# Antibody mutations against an HTH cro/C1-type domain-containing protein

Target, an HTH cro/C1-type domain-containing protein: MHIADGVGERLKEERERLGLSQTEFGTRLRVSRGTQKNYELGANSLDLRYVAALVDQGIDAGYVLTGLRSPAPGQGLKPDEAELVDQYRRLPVDDQKTVRRIVKSMAAEAAEASK

Starting antibody Fv, numbered sequentially along each chain: VH: EVQLVESGGGLVQPGGSLRLSCAASGFTFSNYNMNWVRQAPGKGLEWVGEIKTKSTSYTTHYAESVKGRFTISRDDSKNSLYLQMNSLKTEDTAVYYCARRLGTPYDKYDSNNGLDPWGQGTTVTVSS VL: DIVMTQTPLSLSVTPGQPASISCKSSQSLVDDDGVMDVNWVLQKPGQSPQRLIYEGTNLDSGVPDRFSGSGSGTDFTLKISRVEAEDVGVYYCMQDAGRFTFGQGTKLEIK

A model of the two together, with the target as the first chain:
């Protein structure tokens, strides 16, 4: 799949979700209306400065580029889950593997017990 | 002065092939998407296709009426745009224009889109 | 593709009189800030097409101010306040909101 196929359409989708005109959106991202329009039409490739500006504006640049949504703000892990993930990320790789194996086993047991 | 000059038109039989050229001058050709537009005798303008720049891998798009038969290419080192026309039909008889697409990211404040300029045209006649 | 429909297809005007050409699109071509994805193109007799108006209302360099463009939604208009002999030719509306498409053309003639 060519990643550039549909980038313009998803960029348009995100602009419309924010209720902004091509001029207003382009101004936030420091491009002209014509450039913004051509990005949305797929006439031109997005440059890295523009992609960085999307991120700076809180726009899901990952979705624009790939079609895969990031989690919405506030849909994060609960505090205890976030702490667990933080602690896991600080572990050496071999310990990470061990933790994944343990959690997988315990989840499988829990699923079996609830039957 | 920005100029586009087409050439290569002529008389060809149905089923034949023809290659058109468009020579560009007075601007940085490699920065602009380029288009072919045609006009059948006594008829209006019809968009044929577009070729993009190197930064977009020279991607092409075509009108349904010519898709699979026509191929647009460009040579940025020669400031030239080409149209290869195969399996020609009598309804392909027209004056063929090249035209420059505006709205390039290389002009930071370019709010302007559309086609400007147009070439003088070259005539293709497909007849038995 | 976006369909552009022009009316009238032919217009015969006495010099000095106004002329008006309409173009209707199959979908809206006006964004939230009022900018129109519409161009007007003139083809004078024996010449190649030339752009007159971009973004629905903006005159290209060298175009006389007797030309004006307006529109909203799907309805767009080119007006010439006082037609002159040099204005003869075929006028096309063109949209650039997607793949370029043209109206059928309006032939302007002098009576």
């Amino acid at each position: 799949m060519h990643i550039a196929d549909g980038v313009g359409e998803r960029l348009k989708e995100e602009r419309e979700r924010l209720g902004l005109s091509q001029t207003e959106f382009g101004t936030r991202l420091r491009v002209s209306r014509g450039t913004q329009k051509n990005y949305e039409l797929g006439a031109n490739s997005l440059d890295l400065r523009y992609v960085a500006a999307l991120v700076d504006q809180g726009i899901d640049a990952g979705y624009v580029l790939t079609g895969l949504r990031s989690p919405a703000p506030g849909q994060g892990l609960k505090p205890d889950e976030a702490e667990l993930v933080d602690q896991y990320r600080r572990l050496p790789v071999d310990d990470q593997k061990t933790v994944r194996r343990i959690v997988k086993s315990m989840a499988a047991e829990a699923a079996e017990a609830s039957k | 002065e920005v100029q586009l000059v087409e050439s290569g038109g002529g008389l060809v039989q149905p089923g034949g092939s023809l290659r058109l050229s468009c020579a560009a001058s007075g601007f940085t050709f490699s920065n602009y998407n380029m288009n072919w537009v045609r006009q059948a005798p006594g008829k209006g303008l019809e968009w044929v296709g577009e070729i993009k720049t190197k930064s977009t891998s020279y991607t092409t798009h075509y009108a349904e009426s010519v898709k699979g038969r026509f191929t647009i290419s460009r040579d940025d080192s020669k400031n030239s745009l080409y149209l290869q026309m195969n399996s020609l039909k009598t309804e392909d008889t027209a004056v063929y224009y090249c035209a420059r697409r505006l709205g390039t990211p290389y002009d930071k404040y370019d709010s302007n889109n559309g086609l400007d300029p147009w070439g003088q045209g070259t005539t293709v006649t497909v007849s038995s | 593709d976006i369909v552009m429909t022009q009316t009238p297809l032919s217009l015969s005007v006495t010099p000095g009189q106004p002329a008006s050409i309409s173009c209707k699109s199959s979908q809206s071509l006006v964004d939230d800030d009022g900018v129109m994805d519409v161009n007007w193109v003139l083809q004078k007799p024996g010449q190649s097409p030339q752009r007159l108006i971009y973004e629905g209302t903006n005159l290209d360099s060298g175009v006389p101010d007797r030309f004006s463009g307006s529109g909203s939604g799907t309805d767009f208009t080119l007006k010439i306040s006082r037609v002159e002999a040099e204005d003869v030719g075929v006028y096309y509306c063109m949209q650039d909101a997607g793949r370029f498409t043209f109206g059928q053309g309006t032939k302007l003639e002098i009576k």

All structures and effects described here come from a structure prediction model, and none has been measured.

## 1. Heavy-chain position 113

Mutating heavy-chain N to E at position 113 is predicted to be harmful. In CDR-H3, N113 rests against target G34 and K37 and hydrogen-bonds to K37. Glutamate might seem a natural partner for that lysine, but the model cannot place the mutant reliably, so the cause is unclear. The starting sequence remains the working design.

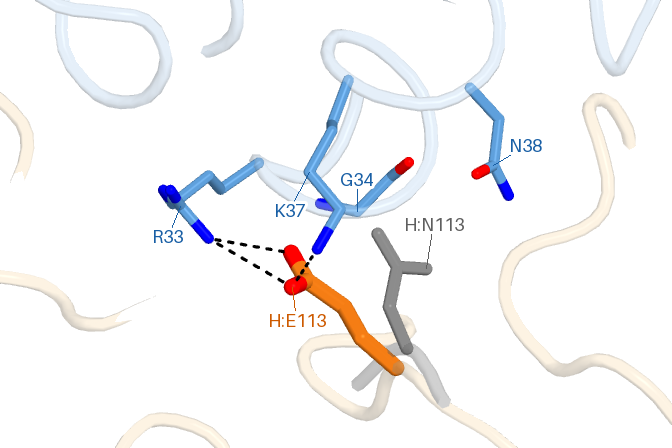
Heavy-chain N (gray) to E (orange) at position 113, with target R33, G34, K37 and N38 in blue. Dashes in these pictures mark polar contacts in a single prediction; the description keeps to bonds found in a majority of the models.

## 2. Heavy-chain position 105

With heavy-chain P to Y at position 105, the antibody is far less likely to bind, by the model. This CDR-H3 proline sits against target T35 and N44, while the mutant has no dependable pose. The loop may need proline's rigidity, its compact shape or both. P105 stays.

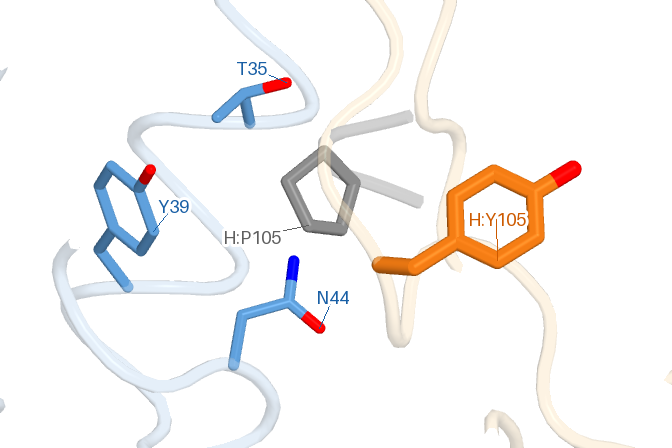
Heavy-chain P to Y at position 105, near target T35, Y39 and N44.

## 3. Heavy-chain position 52

The mutant with heavy-chain K to Y at position 52 is predicted to bind more tightly. In CDR-H2, K52 hydrogen-bonds to the backbone of target G42 and touches A43. Tyrosine gives up that bond and lies against both residues, suggesting that a flat ring suits a target loop with so little side-chain bulk.

CDR-H3 also gains hydrogen bonds, from heavy-chain S111 and N113 to the target G34 backbone and from N113 to target N38. Y52 joins the working design.

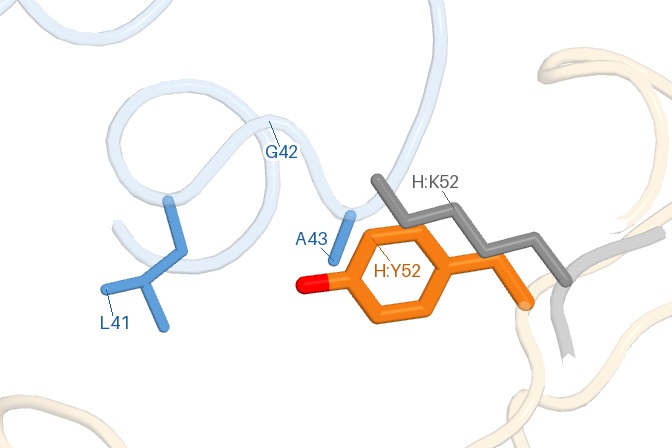
Heavy-chain K to Y at position 52, beside target L41, G42 and A43.

## 4. Light-chain position 32

Changing light-chain D to T at position 32 is predicted to be helpful. The CDR-L1 aspartate only grazes target G19, L20 and S21, whereas threonine hydrogen-bonds to the S21 backbone. The benefit could come from that bond or from removing a poorly paired charge between light-chain D31 and D33. T32 is carried forward.

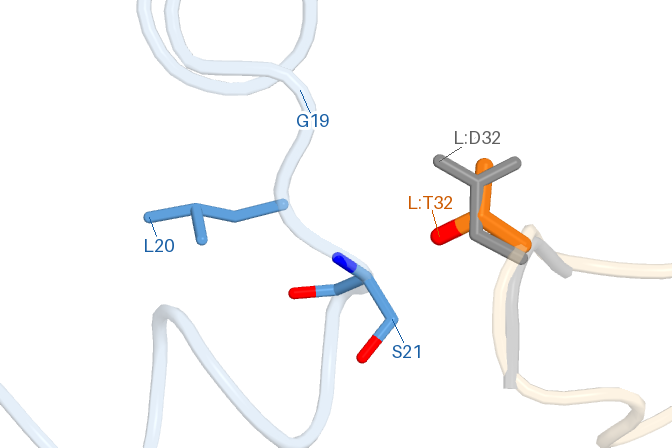
Light-chain D to T at position 32, with target G19, L20 and S21.

## 5. Heavy-chain positions 56 and 112

This mutant combines heavy-chain T to R at position 56 with N to Y at position 112, and it is more likely to bind, by the model. In CDR-H2, arginine keeps threonine's contacts with target N44 and S45 and adds a hydrogen bond to the G42 backbone. Position 112, in CDR-H3, only brushes target G34 before and after.

The longer reach of arginine is a plausible explanation, but the mutations arrive together and neither can take the credit alone. Both enter the working design.

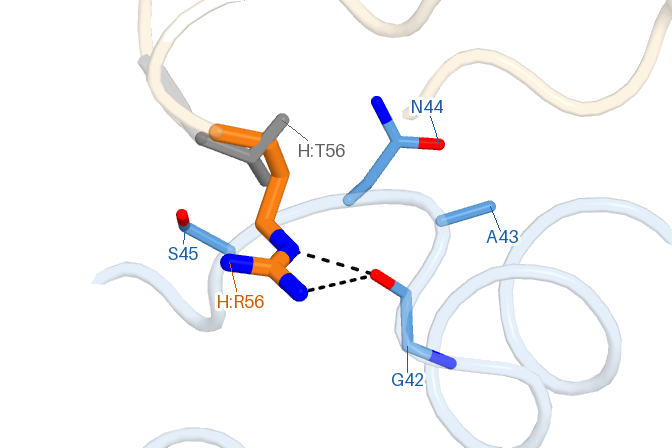
Heavy-chain T to R at position 56, alongside target G42, A43, N44 and S45.

## 6. Heavy-chain position 33

Heavy-chain N to Q at position 33 is predicted to be very harmful. N33, in CDR-H1, hydrogen-bonds to the backbone of target A43. Glutamine makes no lasting contact with the target, although heavy-chain R56 now touches A43. The amide is the same, so the extra methylene probably carries it out of bonding position. N33 is retained.

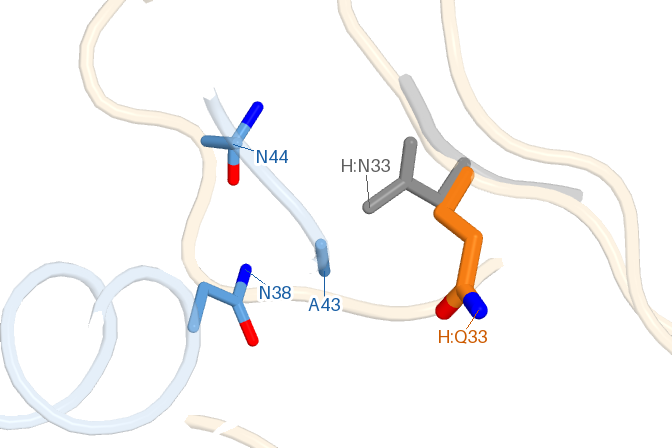
Heavy-chain N to Q at position 33, near target N38, A43 and N44.

## 7. Heavy-chain position 103

After heavy-chain G to K at position 103, the antibody is predicted to bind much more weakly. In the working design, the backbone of this CDR-H3 glycine hydrogen-bonds to target T35 and N38. The mutant's placement is uncertain, but a loop running so close to the target helix may leave no room for a long side chain. G103 stays.

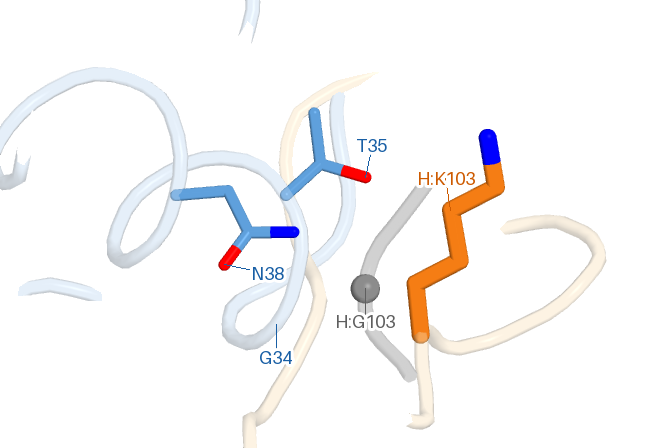
Heavy-chain G to K at position 103, with the mutant overlaid on the earlier design's pose beside target G34, T35 and N38.

## 8. Light-chain position 32

Light-chain T to L at position 32 is predicted to be harmless, with no clear gain. Leucine trades threonine's hydrogen bond to the target S21 backbone for packing against G19, L20 and S21. That bond therefore seems replaceable, and the benefit in mutant 4 may owe something to losing the aspartate's charge. The working design keeps T32.

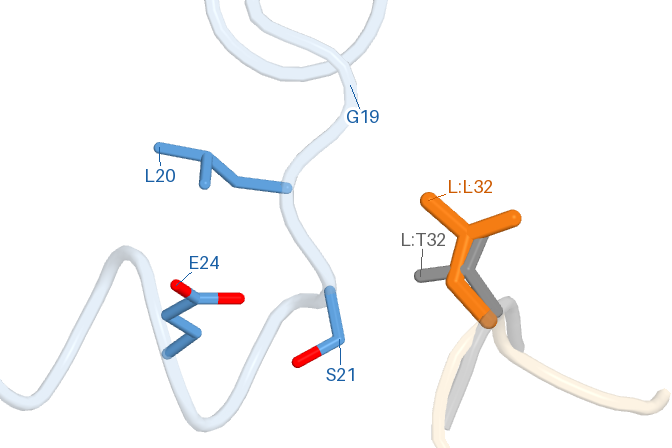
Light-chain T to L at position 32, with target G19, L20, S21 and E24.

## 9. Heavy-chain position 102

By the model, heavy-chain L to T at position 102 leaves the antibody far less likely to bind. Both residues hydrogen-bond to target N38 through their backbone, and the losses appear elsewhere. Heavy-chain G103 and D110 lose their backbone bonds to target T35 and S32, respectively, and heavy-chain Y52 loses contact with target G42. Leucine may support the shape of CDR-H3 in a way that the smaller, polar threonine cannot. L102 is kept.

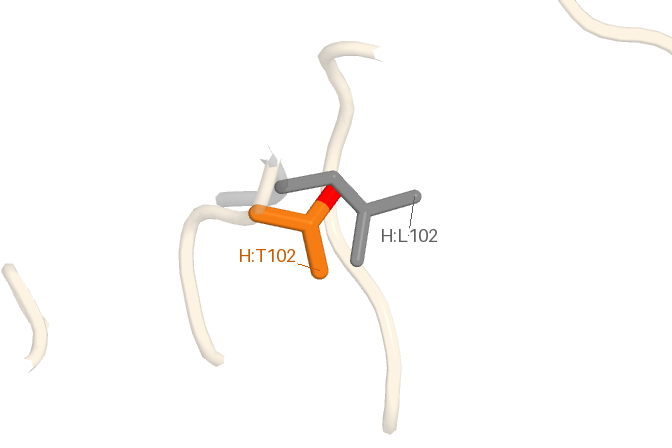
Heavy-chain L to T at position 102, with no target residue near enough to show.

## 10. Heavy-chain position 56 and light-chain position 32

Heavy-chain R to Y at position 56 is paired with light-chain T to I at position 32, and the mutant is predicted to bind far more weakly. Tyrosine lies against target N38, Y39 and A43, giving up arginine's bond to G42 and its contacts with N44 and S45. Isoleucine touches target L20 and S21 without threonine's hydrogen bond.

Heavy-chain S55 also loses its bond to target S45, and heavy-chain P105 parts from target Y39 and N44. The losses cluster on the heavy-chain side, though this pair alone cannot assign blame. Neither mutation is kept.

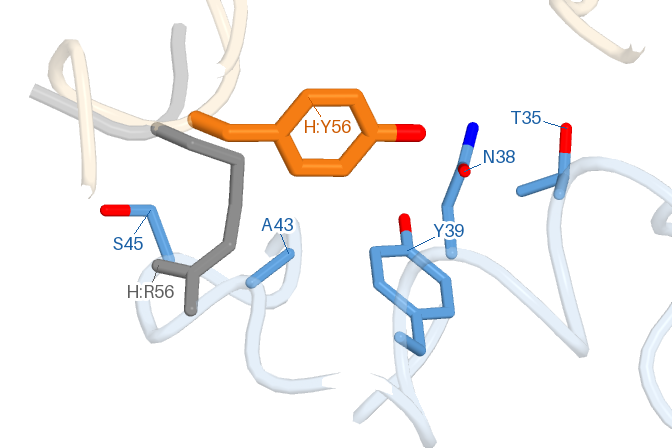
Heavy-chain R to Y at position 56, with the old binder overlaid on the new pose near target T35, N38, Y39, A43 and S45.

## 11. Heavy-chain positions 55 and 105

Together, heavy-chain S to G at position 55 and P to K at position 105 are predicted to be very harmful. Glycine preserves the CDR-H2 backbone bond to target S45, while lysine keeps proline's contact with target Y39 but not with T35 or N44. Heavy-chain R56 gains contact with target A43, and light-chain D96 stops packing against target K37.

Losing proline is the likelier cause given mutant 2, but added flexibility from glycine could contribute. The working design is unchanged.

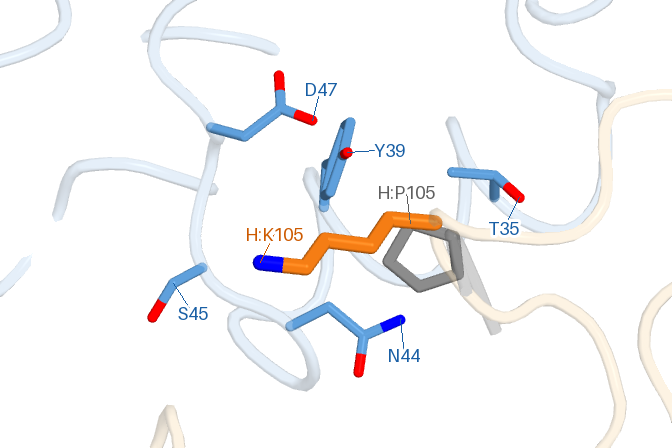
Heavy-chain P to K at position 105, among target T35, Y39, N44, S45 and D47.

## 12. Heavy-chain position 56

On its own, heavy-chain R to Y at position 56 makes the antibody much less likely to bind, by the model. Tyrosine only skims target S45, losing arginine's bond to G42 and its close fit against N44 and S45. A new bond between the backbones of heavy-chain G103 and target T35 does not compensate.

A rigid ring seems to fit this site poorly, whereas threonine and arginine both settle against it. This mutation could be enough to explain mutant 10, and R56 stays.

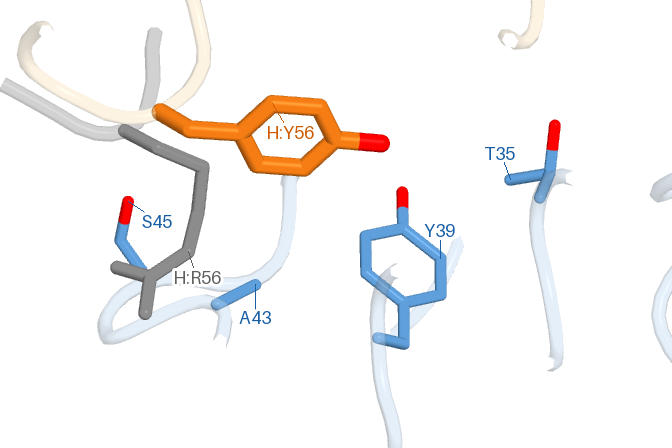
Heavy-chain R to Y at position 56, with the old binder superimposed on the new pose beside target T35, Y39, A43 and S45.

## 13. Heavy-chain position 102

The mutant carrying heavy-chain L to F at position 102 is predicted to bind much more weakly. The backbone bond to target N38 fades to a marginal contact. Heavy-chain G103 loses its bonds to target T35 and N38, and heavy-chain P105 leaves T35, although heavy-chain R56 picks up target A43.

Taken with mutant 9, this suggests that the loop needs leucine's particular size and shape as well as its hydrophobicity. L102 remains.

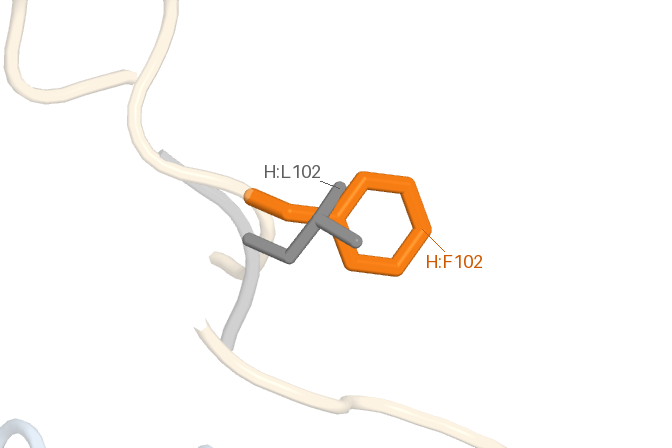
Heavy-chain L to F at position 102, with no target residue within drawing range.

## 14. Heavy-chain position 104 and light-chain position 32

Combining heavy-chain T to V at position 104 with light-chain T to D at position 32 is predicted to be severely harmful. Beforehand, the backbone of T104 in CDR-H3 bonds to target T35, and light-chain T32 bonds to the target S21 backbone. The model finds no trustworthy arrangement for the mutant, so contacts cannot explain the result. Aspartate reverses the change in mutant 4, and valine's own effect is unknown. Both threonines stay.

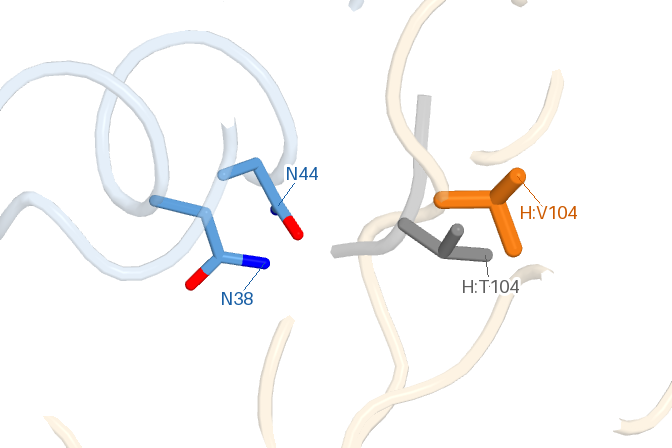
Heavy-chain T to V at position 104, near target N38 and N44.

## 15. Light-chain position 31

With light-chain D to A at position 31, the antibody is predicted to bind far more weakly. In CDR-L1, D31 forms salt bridges with target R15 and R33, touches S21 and hydrogen-bonds to the Q22 backbone. Alanine retains only a faint contact with S21.

Light-chain T32 also loses its bond to target S21, while light-chain D33 gains one to target T23. The carboxylate probably anchors this loop against the target's arginines, and D31 is kept.

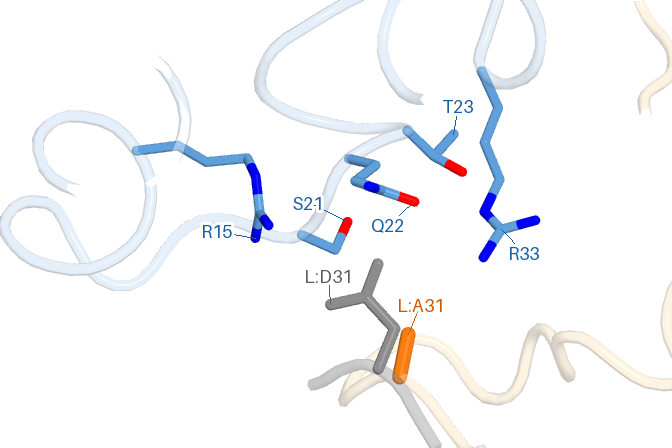
Light-chain D to A at position 31, with target R15, S21, Q22, T23 and R33.

## The final design

The best design is mutant 5, which is far more likely to bind than the starting antibody, by the model. It carries heavy-chain K to Y at position 52, T to R at position 56 and N to Y at position 112, plus light-chain D to T at position 32.

Final sequence: VH: EVQLVESGGGLVQPGGSLRLSCAASGFTFSNYNMNWVRQAPGKGLEWVGEIYTKSRSYTTHYAESVKGRFTISRDDSKNSLYLQMNSLKTEDTAVYYCARRLGTPYDKYDSYNGLDPWGQGTTVTVSS VL: DIVMTQTPLSLSVTPGQPASISCKSSQSLVDTDGVMDVNWVLQKPGQSPQRLIYEGTNLDSGVPDRFSGSGSGTDFTLKISRVEAEDVGVYYCMQDAGRFTFGQGTKLEIK

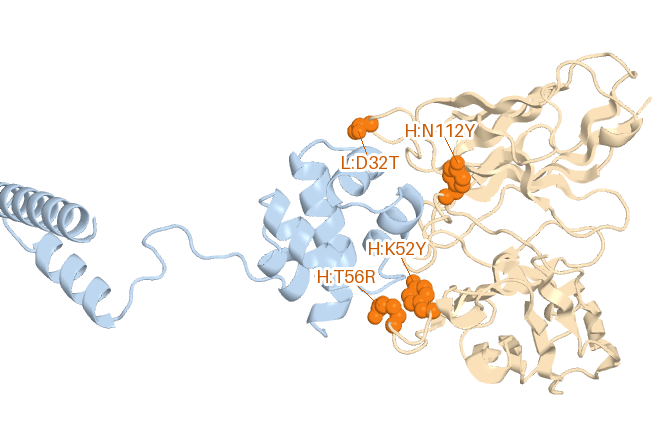
The whole final complex, with the target in pale blue, the binder in pale orange and side chains that differ from the start as orange spheres.

## What this target wants from a binder

The predictions favor acidic side chains facing target R15, R33 and K37. Light-chain D31, D37, E55 and D96 supply these salt bridges, though only D31 is tested by mutation. Light-chain position 32 does better uncharged, with threonine and leucine about equal.

Along the target helix at G34, T35, K37 and N38, the model favors a close-fitting CDR-H3 that bonds largely through its backbone. That means keeping heavy-chain L102, the tiny G103, the rigid P105 and the neutral amide of N113. At the target loop from G42 to S45, it favors a short amide at heavy-chain position 33, an aromatic ring at 52 and a long, flexible hydrogen-bond donor at 56, although the gain with R56 over threonine is seen only alongside Y112.

The predictions argue against removing the charge of light-chain D31, lengthening heavy-chain N33 or placing tyrosine at heavy-chain position 56. In CDR-H3, they disfavor threonine or phenylalanine at 102, large side chains at 103 or 105, and glutamate at 113.